Designing a Minibinder against 4-Hydroxybenzoyl-CoA Thioesterase

The starting design is a 63-residue minibinder whose two helices and connecting strand lie against 4-hydroxybenzoyl-CoA thioesterase from Microbacteriaceae. All structures and binding outcomes here are computed predictions, not experimental measurements.

Target sequence: MNNGRYLSLFDLGRWDLLIRTGLFDAMKERGWYAVVSSETITFRKSLELWQRFDVESRFIGHDDKALFMEHRAVVDGEVYAKVIVRARMLRRTGGTVSHEEFFGALGRPEDVPGVEDWIHDWAAVSALPPTKAPAPSVWAD

Starting design: NFIDFMYDIMKEAMKYLAKNSGVTDGRFAKFSYDGENEEDRFIIEFLLEFLEDFKEFMEEEEQ

The predicted pose of the binder on its target:
Amino acid sequence: MNNGRYLSLFDLGRWDLLIRTGLFDAMKERGWYAVVSSETITFRKSLELWQRFDVESRFIGHDDKALFMEHRAVVDGEVYAKVIVRARMLRRTGGTVSHEEFFGALGRPEDVPGVEDWIHDWAAVSALPPTKAPAPSVWAD
Amino acid sequence: NFIDFMYDIMKEAMKYLAKNSGVTDGRFAKFSYDGENEEDRFIIEFLLEFLEDFKEFMEEEEQ
Repeated sequence: MNNGRYLSLFDLGRWDLLIRTGLFDAMKERGWYAVVSSETITFRKSLELWQRFDVESRFIGHDDKALFMEHRAVVDGEVYAKVIVRARMLRRTGGTVSHEEFFGALGRPEDVPGVEDWIHDWAAVSALPPTKAPAPSVWAD
Repeated sequence: NFIDFMYDIMKEAMKYLAKNSGVTDGRFAKFSYDGENEEDRFIIEFLLEFLEDFKEFMEEEEQ
């Protein structure tokens, strides 16, 4: 399985998580949608479609504006690849859905921890300017 | 409506691959795939294609 197929497989895992937690229904009812701002993927071993594997998905935390999810491809308890995804929840009527409101829709607003410091650092370092700010394509030499 | 129909199809197919796993503490989900199982092979390829079509349809409805 090539690296592009891993990304598609993890997209499926993300939808699985949203559906089975009941969040997707909650989002439809409230007019919310998600926008992925950043992903970091690590490949360790190639996955073959004749193999037996699991796709594991988890909400791992949040920051002021976004949620973090992790997906893993696992063969016999061994991680073959993983992704961490940072996504913002937006309203169709405008504005960002806070993590309190988001997890309130799941019925567990106070139980979800913040993320580890390195994940916050990664999100900060990898961020691009807001859409209303300039983001010129300049190479620093 | 049609969006609900597509959503229900995806839910049922995901339940098949979910097998014995459930959602733990509302934060974790797992699905399983066995490449030697003909039904698993068919369902996973169906889901990957369906998800792409579903995402495209959702973008059109959001305009």

The binder's strand pairs with the target's backbone at F53, V55, S57 and F59, while its helices cover a hydrophobic patch formed by target L12, W15, I19 and F24. Each trial edits the best design so far, called the parent.

1. This trial combines Y7F, Y33P and E62L. Binder Y7 touches target I19 and F24 and hydrogen-bonds to D25, binder Y33 pairs with target F53, and binder E62 rests against target R92. Here the edits lower predicted binding sharply. F7 keeps only target F24, L62 moves to target Y33, and backbone bonds to target F53 and F59 disappear. Proline may disturb the strand, although no edit is isolated.

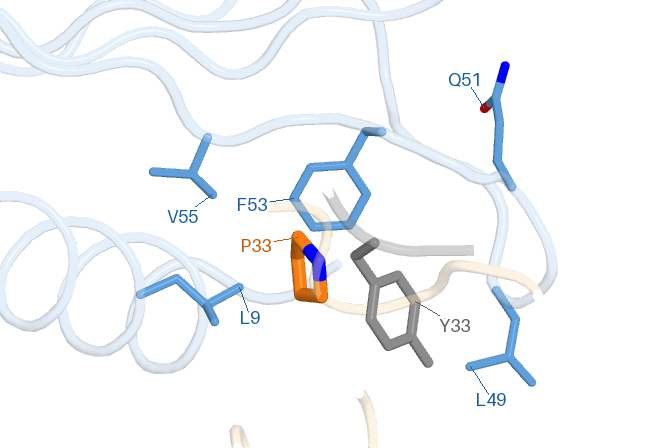
Y33P beside target L9, L49, Q51, F53 and V55, with the old side chain gray, the new one orange and target residues blue. The close-ups each come from a single predicted structure, whose polar contacts are dashed; a bond that most other predictions lack is treated as absent in the text.

2. Consider K30V, at a strand lysine lying against target D54 and E56. Relative to the parent, predicted affinity is lowered. Valine keeps both contacts and the backbone bond to target R20, so the likely cost is losing a positive charge beside two acids.

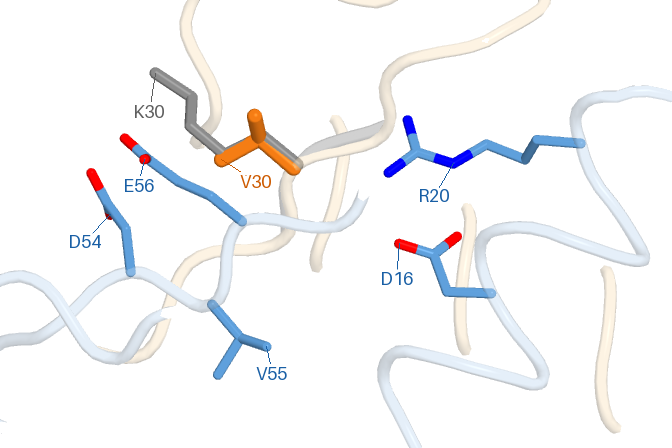
K30V with target D16, R20, D54, V55 and E56.

3. A29T replaces a strand alanine that touches target D16 and L17 and pairs with S57. The computed outcome is positive for binding, and this design becomes the parent. Threonine keeps the pairing and packs against target L17 and R20. Its branched side chain probably favors the strand conformation and fills the site better.

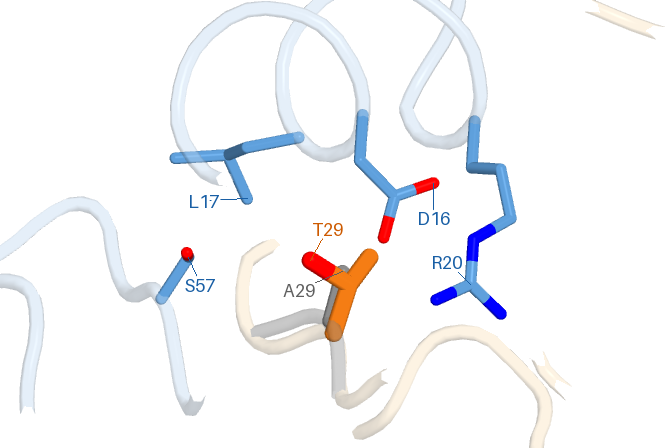
A29T with target D16, L17, R20 and S57.

4. F28E changes a ring resting on target E56 and R58. The bottom line is that predicted binding is unaffected, and the parent stays. Glutamate forms a salt bridge with target R58, perhaps offsetting the lost contact with E56.

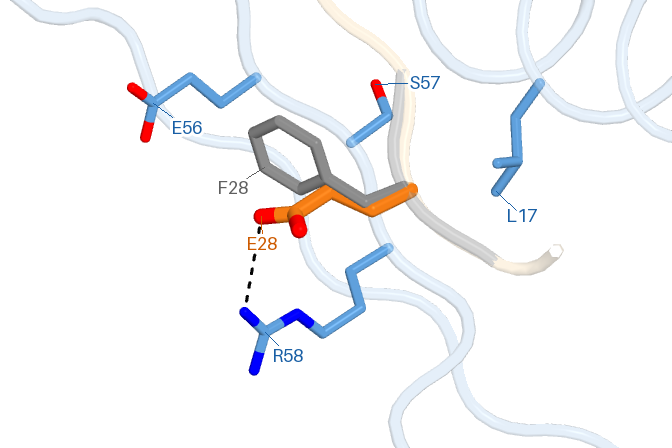
F28E with target L17, E56, S57 and R58.

5. S32W, D34L and E45W come together. In the parent, S32 hydrogen-bonds to target D54, D34 grazes target Q51 and R52, and E45 forms a salt bridge with target R5. Against this target, the combination is predicted to be strongly unfavorable. No reliable bound arrangement emerges, so new contacts cannot be described. Added bulk and lost polar partners are both plausible causes.

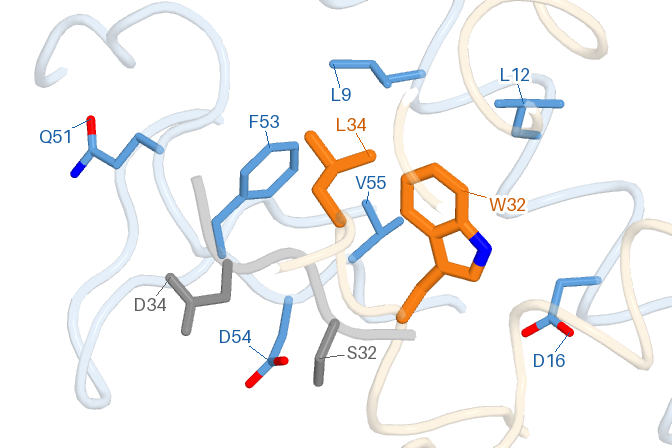
S32W and D34L with target L9, L12, D16, Q51, F53, D54 and V55.

6. I44Y enlarges a second-helix residue that contacts target L9. Here the edit keeps predicted binding steady and is not retained. Tyrosine also reaches target F53, but binder bonds to the backbone of target L49 and Q51 are lost, possibly cancelling the gain.

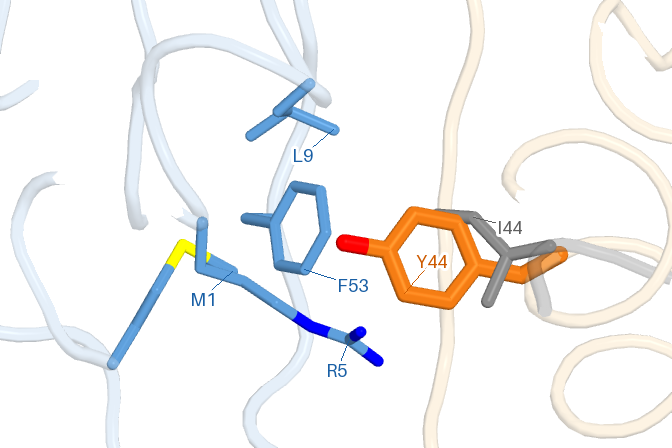
I44Y with target M1, R5, L9 and F53.

7. Consider F31V, which replaces a strand ring seated among target L9, L12, G13 and V55. Predicted affinity falls far below the parent's. Valine preserves backbone pairing with target V55, but packs only against D16. It seems too short to reach into the hydrophobic pocket.

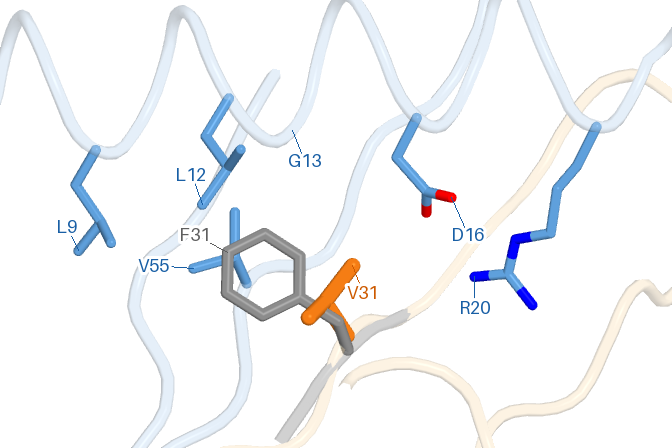
F31V with target L9, L12, G13, D16, R20 and V55.

8. Y33P now appears alone. The parent's tyrosine pairs with and packs against target F53, and hydrogen-bonds to the backbone of L49. The computed outcome is strongly negative for binding. Proline keeps a backbone bond and packing with target F53 but loses L49. With its constrained backbone and no amide hydrogen, it probably fits the strand poorly, which could also account for trial 1.

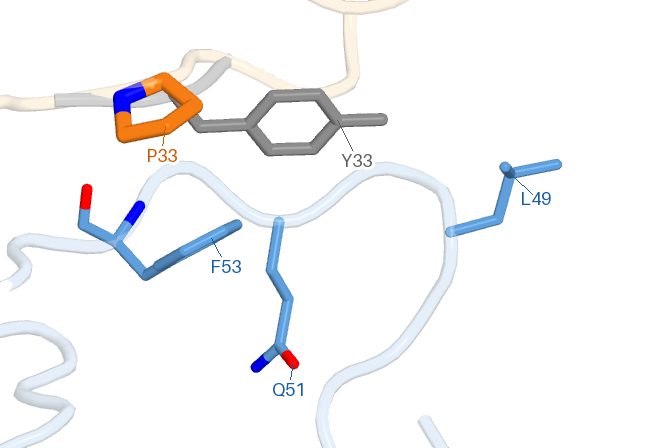
Y33P with target L49, Q51 and F53.

9. V23A, F28M and F31L alter, respectively, a loop contact with target R20, the ring over target E56 and R58, and the ring in the pocket by target L12. On balance, predicted binding is unaffected, and the parent stays. A23 only brushes target R20, M28 keeps R58, and L31 meets L12 and D16. Leucine may preserve enough pocket contact where valine cannot, although the accompanying edits blur the comparison.

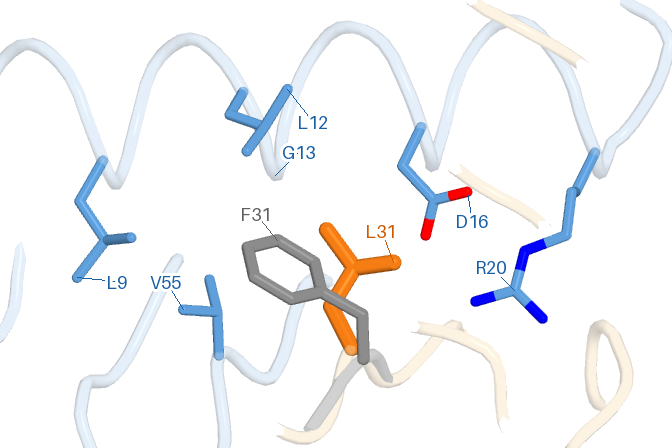
F31L with target L9, L12, G13, D16, R20 and V55.

10. E36N changes a loop residue that grazes target W50. The edit has no appreciable effect on predicted binding and is set aside. Asparagine is just as peripheral, suggesting that neither side chain contributes much in this setting.

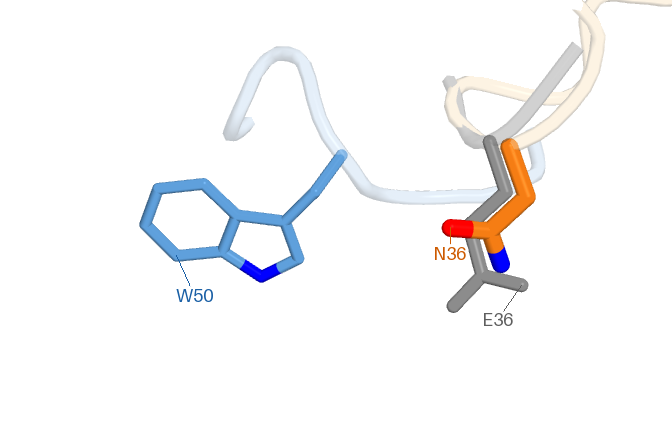
E36N with target W50.

11. D4W replaces a first-helix aspartate that forms a salt bridge with target K28. Here the edit keeps predicted binding steady, leaving the parent in place. Tryptophan packs against the same lysine, apparently exchanging charge attraction for comparable surface contact.

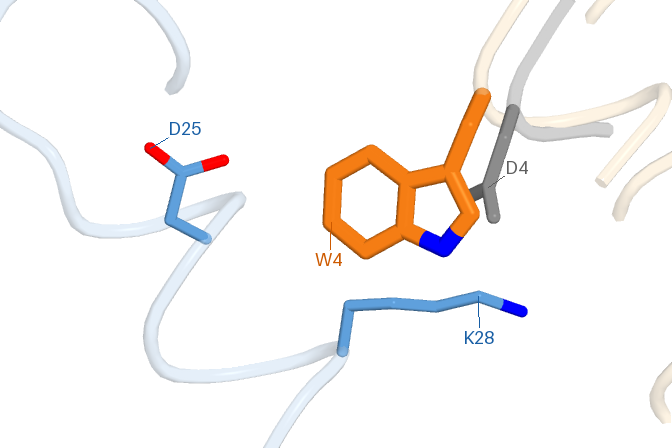
D4W with target D25 and K28.

12. Consider I44S, at the helical isoleucine touching target L9. Relative to the parent, predicted affinity is lowered. Serine scarcely reaches target R5 and L12, and binder Y7 loses its contact with target I19 and its bond to D25. A small polar residue probably gives too little support here, letting the binder shift.

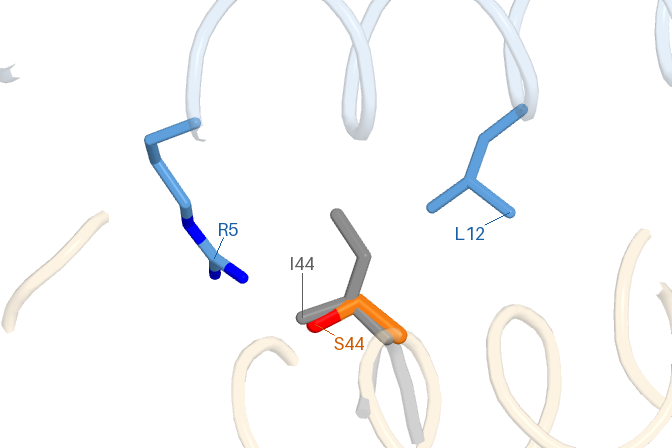
I44S with target R5 and L12, the old binder superimposed on the new pose.

13. This trial combines M14F, Y33V and E36N. First-helix M14 touches target L12 and D16, binder Y33 engages target F53 and L49, and binder E36 skims target W50. The computed outcome is positive for binding, and all three edits enter the new parent. F14 adds target W15 and I19, V33 keeps F53, and N36 now packs against W50 and bonds to its backbone. Broader hydrophobic coverage by F14 is a plausible cause, but the contributions cannot be separated. V33 also gives up the bond to target L49, so that loss alone is unlikely to explain proline's effect.

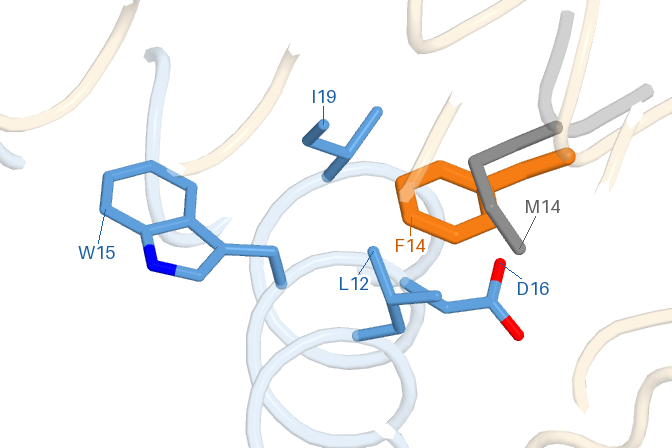
M14F with target L12, W15, D16 and I19.

14. V23I, R41Y and I44V come together. Binder V23 touches target R20 and T21, binder R41 has no persistent partner, and binder I44 packs against target L9 and L12. The net result is poorer predicted binding. Y41 bonds to the backbone of target L49, but I23 loses T21, V44 only skims the leucines, and binder S21 loses its bond to target R20. Thinner packing at position 44 would agree with trial 12, though it is not isolated.

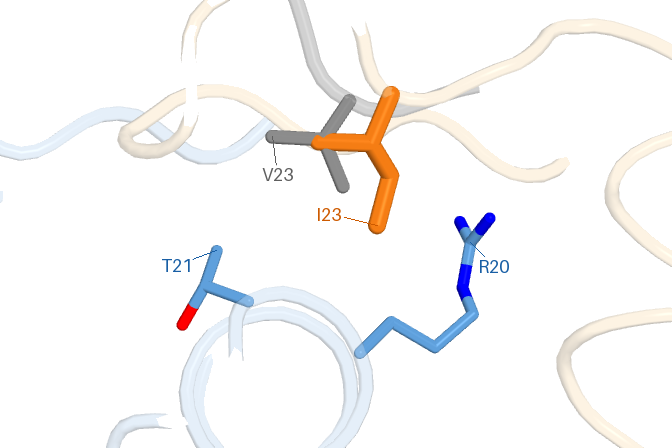
V23I with target R20 and T21.

15. T24E changes a loop residue with no lasting target contact. It has essentially no effect on predicted binding and is not kept. Glutamate finds no partner either, which probably explains the indifference.

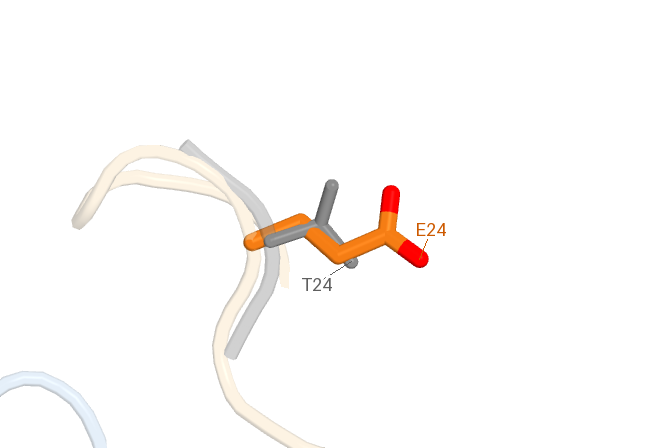
T24E, with no target residue close enough to be drawn.

16. F28Q replaces the ring over target E56 and R58. Here the edit keeps predicted binding steady, and the parent stands. Glutamine packs against target R58 and hydrogen-bonds to it. Like glutamate and methionine, it retains that arginine, suggesting that this position accepts varied chemistry.

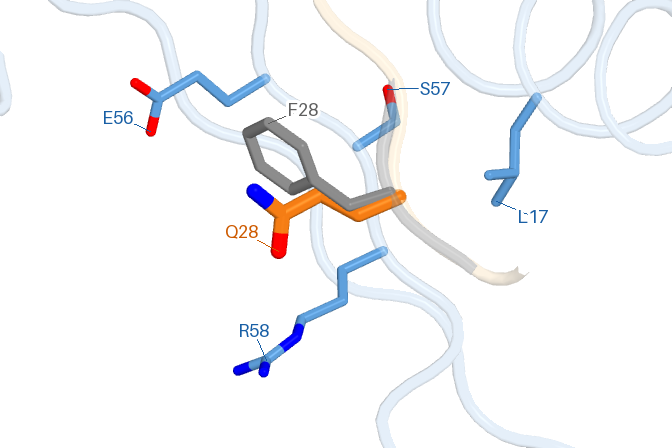
F28Q with target L17, E56, S57 and R58.

The best design overall comes from trial 13 and carries M14F, A29T, Y33V and E36N. Its modelled interface is confident, and it is predicted to bind far better than the starting design.

Final design: NFIDFMYDIMKEAFKYLAKNSGVTDGRFTKFSVDGNNEEDRFIIEFLLEFLEDFKEFMEEEEQ

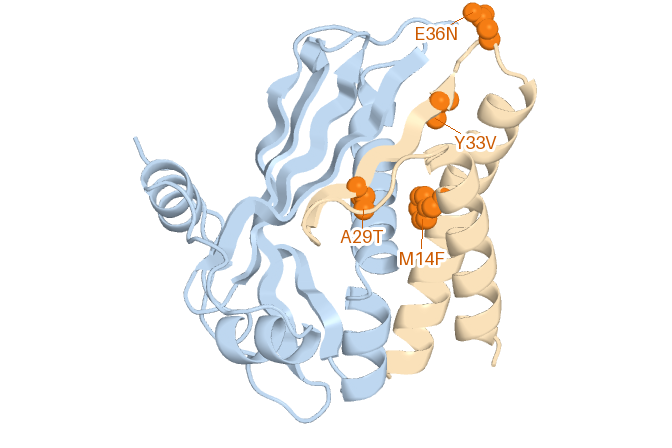
The final complex, with the target pale blue, the binder pale orange and side chains that differ from the start as orange spheres.

For this target, the predictions favor a strand paired along target F53 to F59, supported by hydrophobic helical contacts. On the binder's strand they favor threonine at 29, which hydrogen-bonds to target D16 in the final model, lysine at 30 beside target D54 and E56, and phenylalanine or possibly leucine at 31. Position 33 accommodates tyrosine or, in the final combination, valine. On the helices, position 44 appears to need a hydrophobic side chain of about isoleucine's size or larger against target L9. Phenylalanine at 14 covers target L12, W15 and I19, though its benefit is seen only alongside V33 and N36. Binder positions 4, 24 and 28 tolerate the changes tried. The predictions argue against proline at 33, valine at 30 or 31, serine at 44, and replacing the polar residues at 32, 34 and 45 all at once with bulky hydrophobic ones.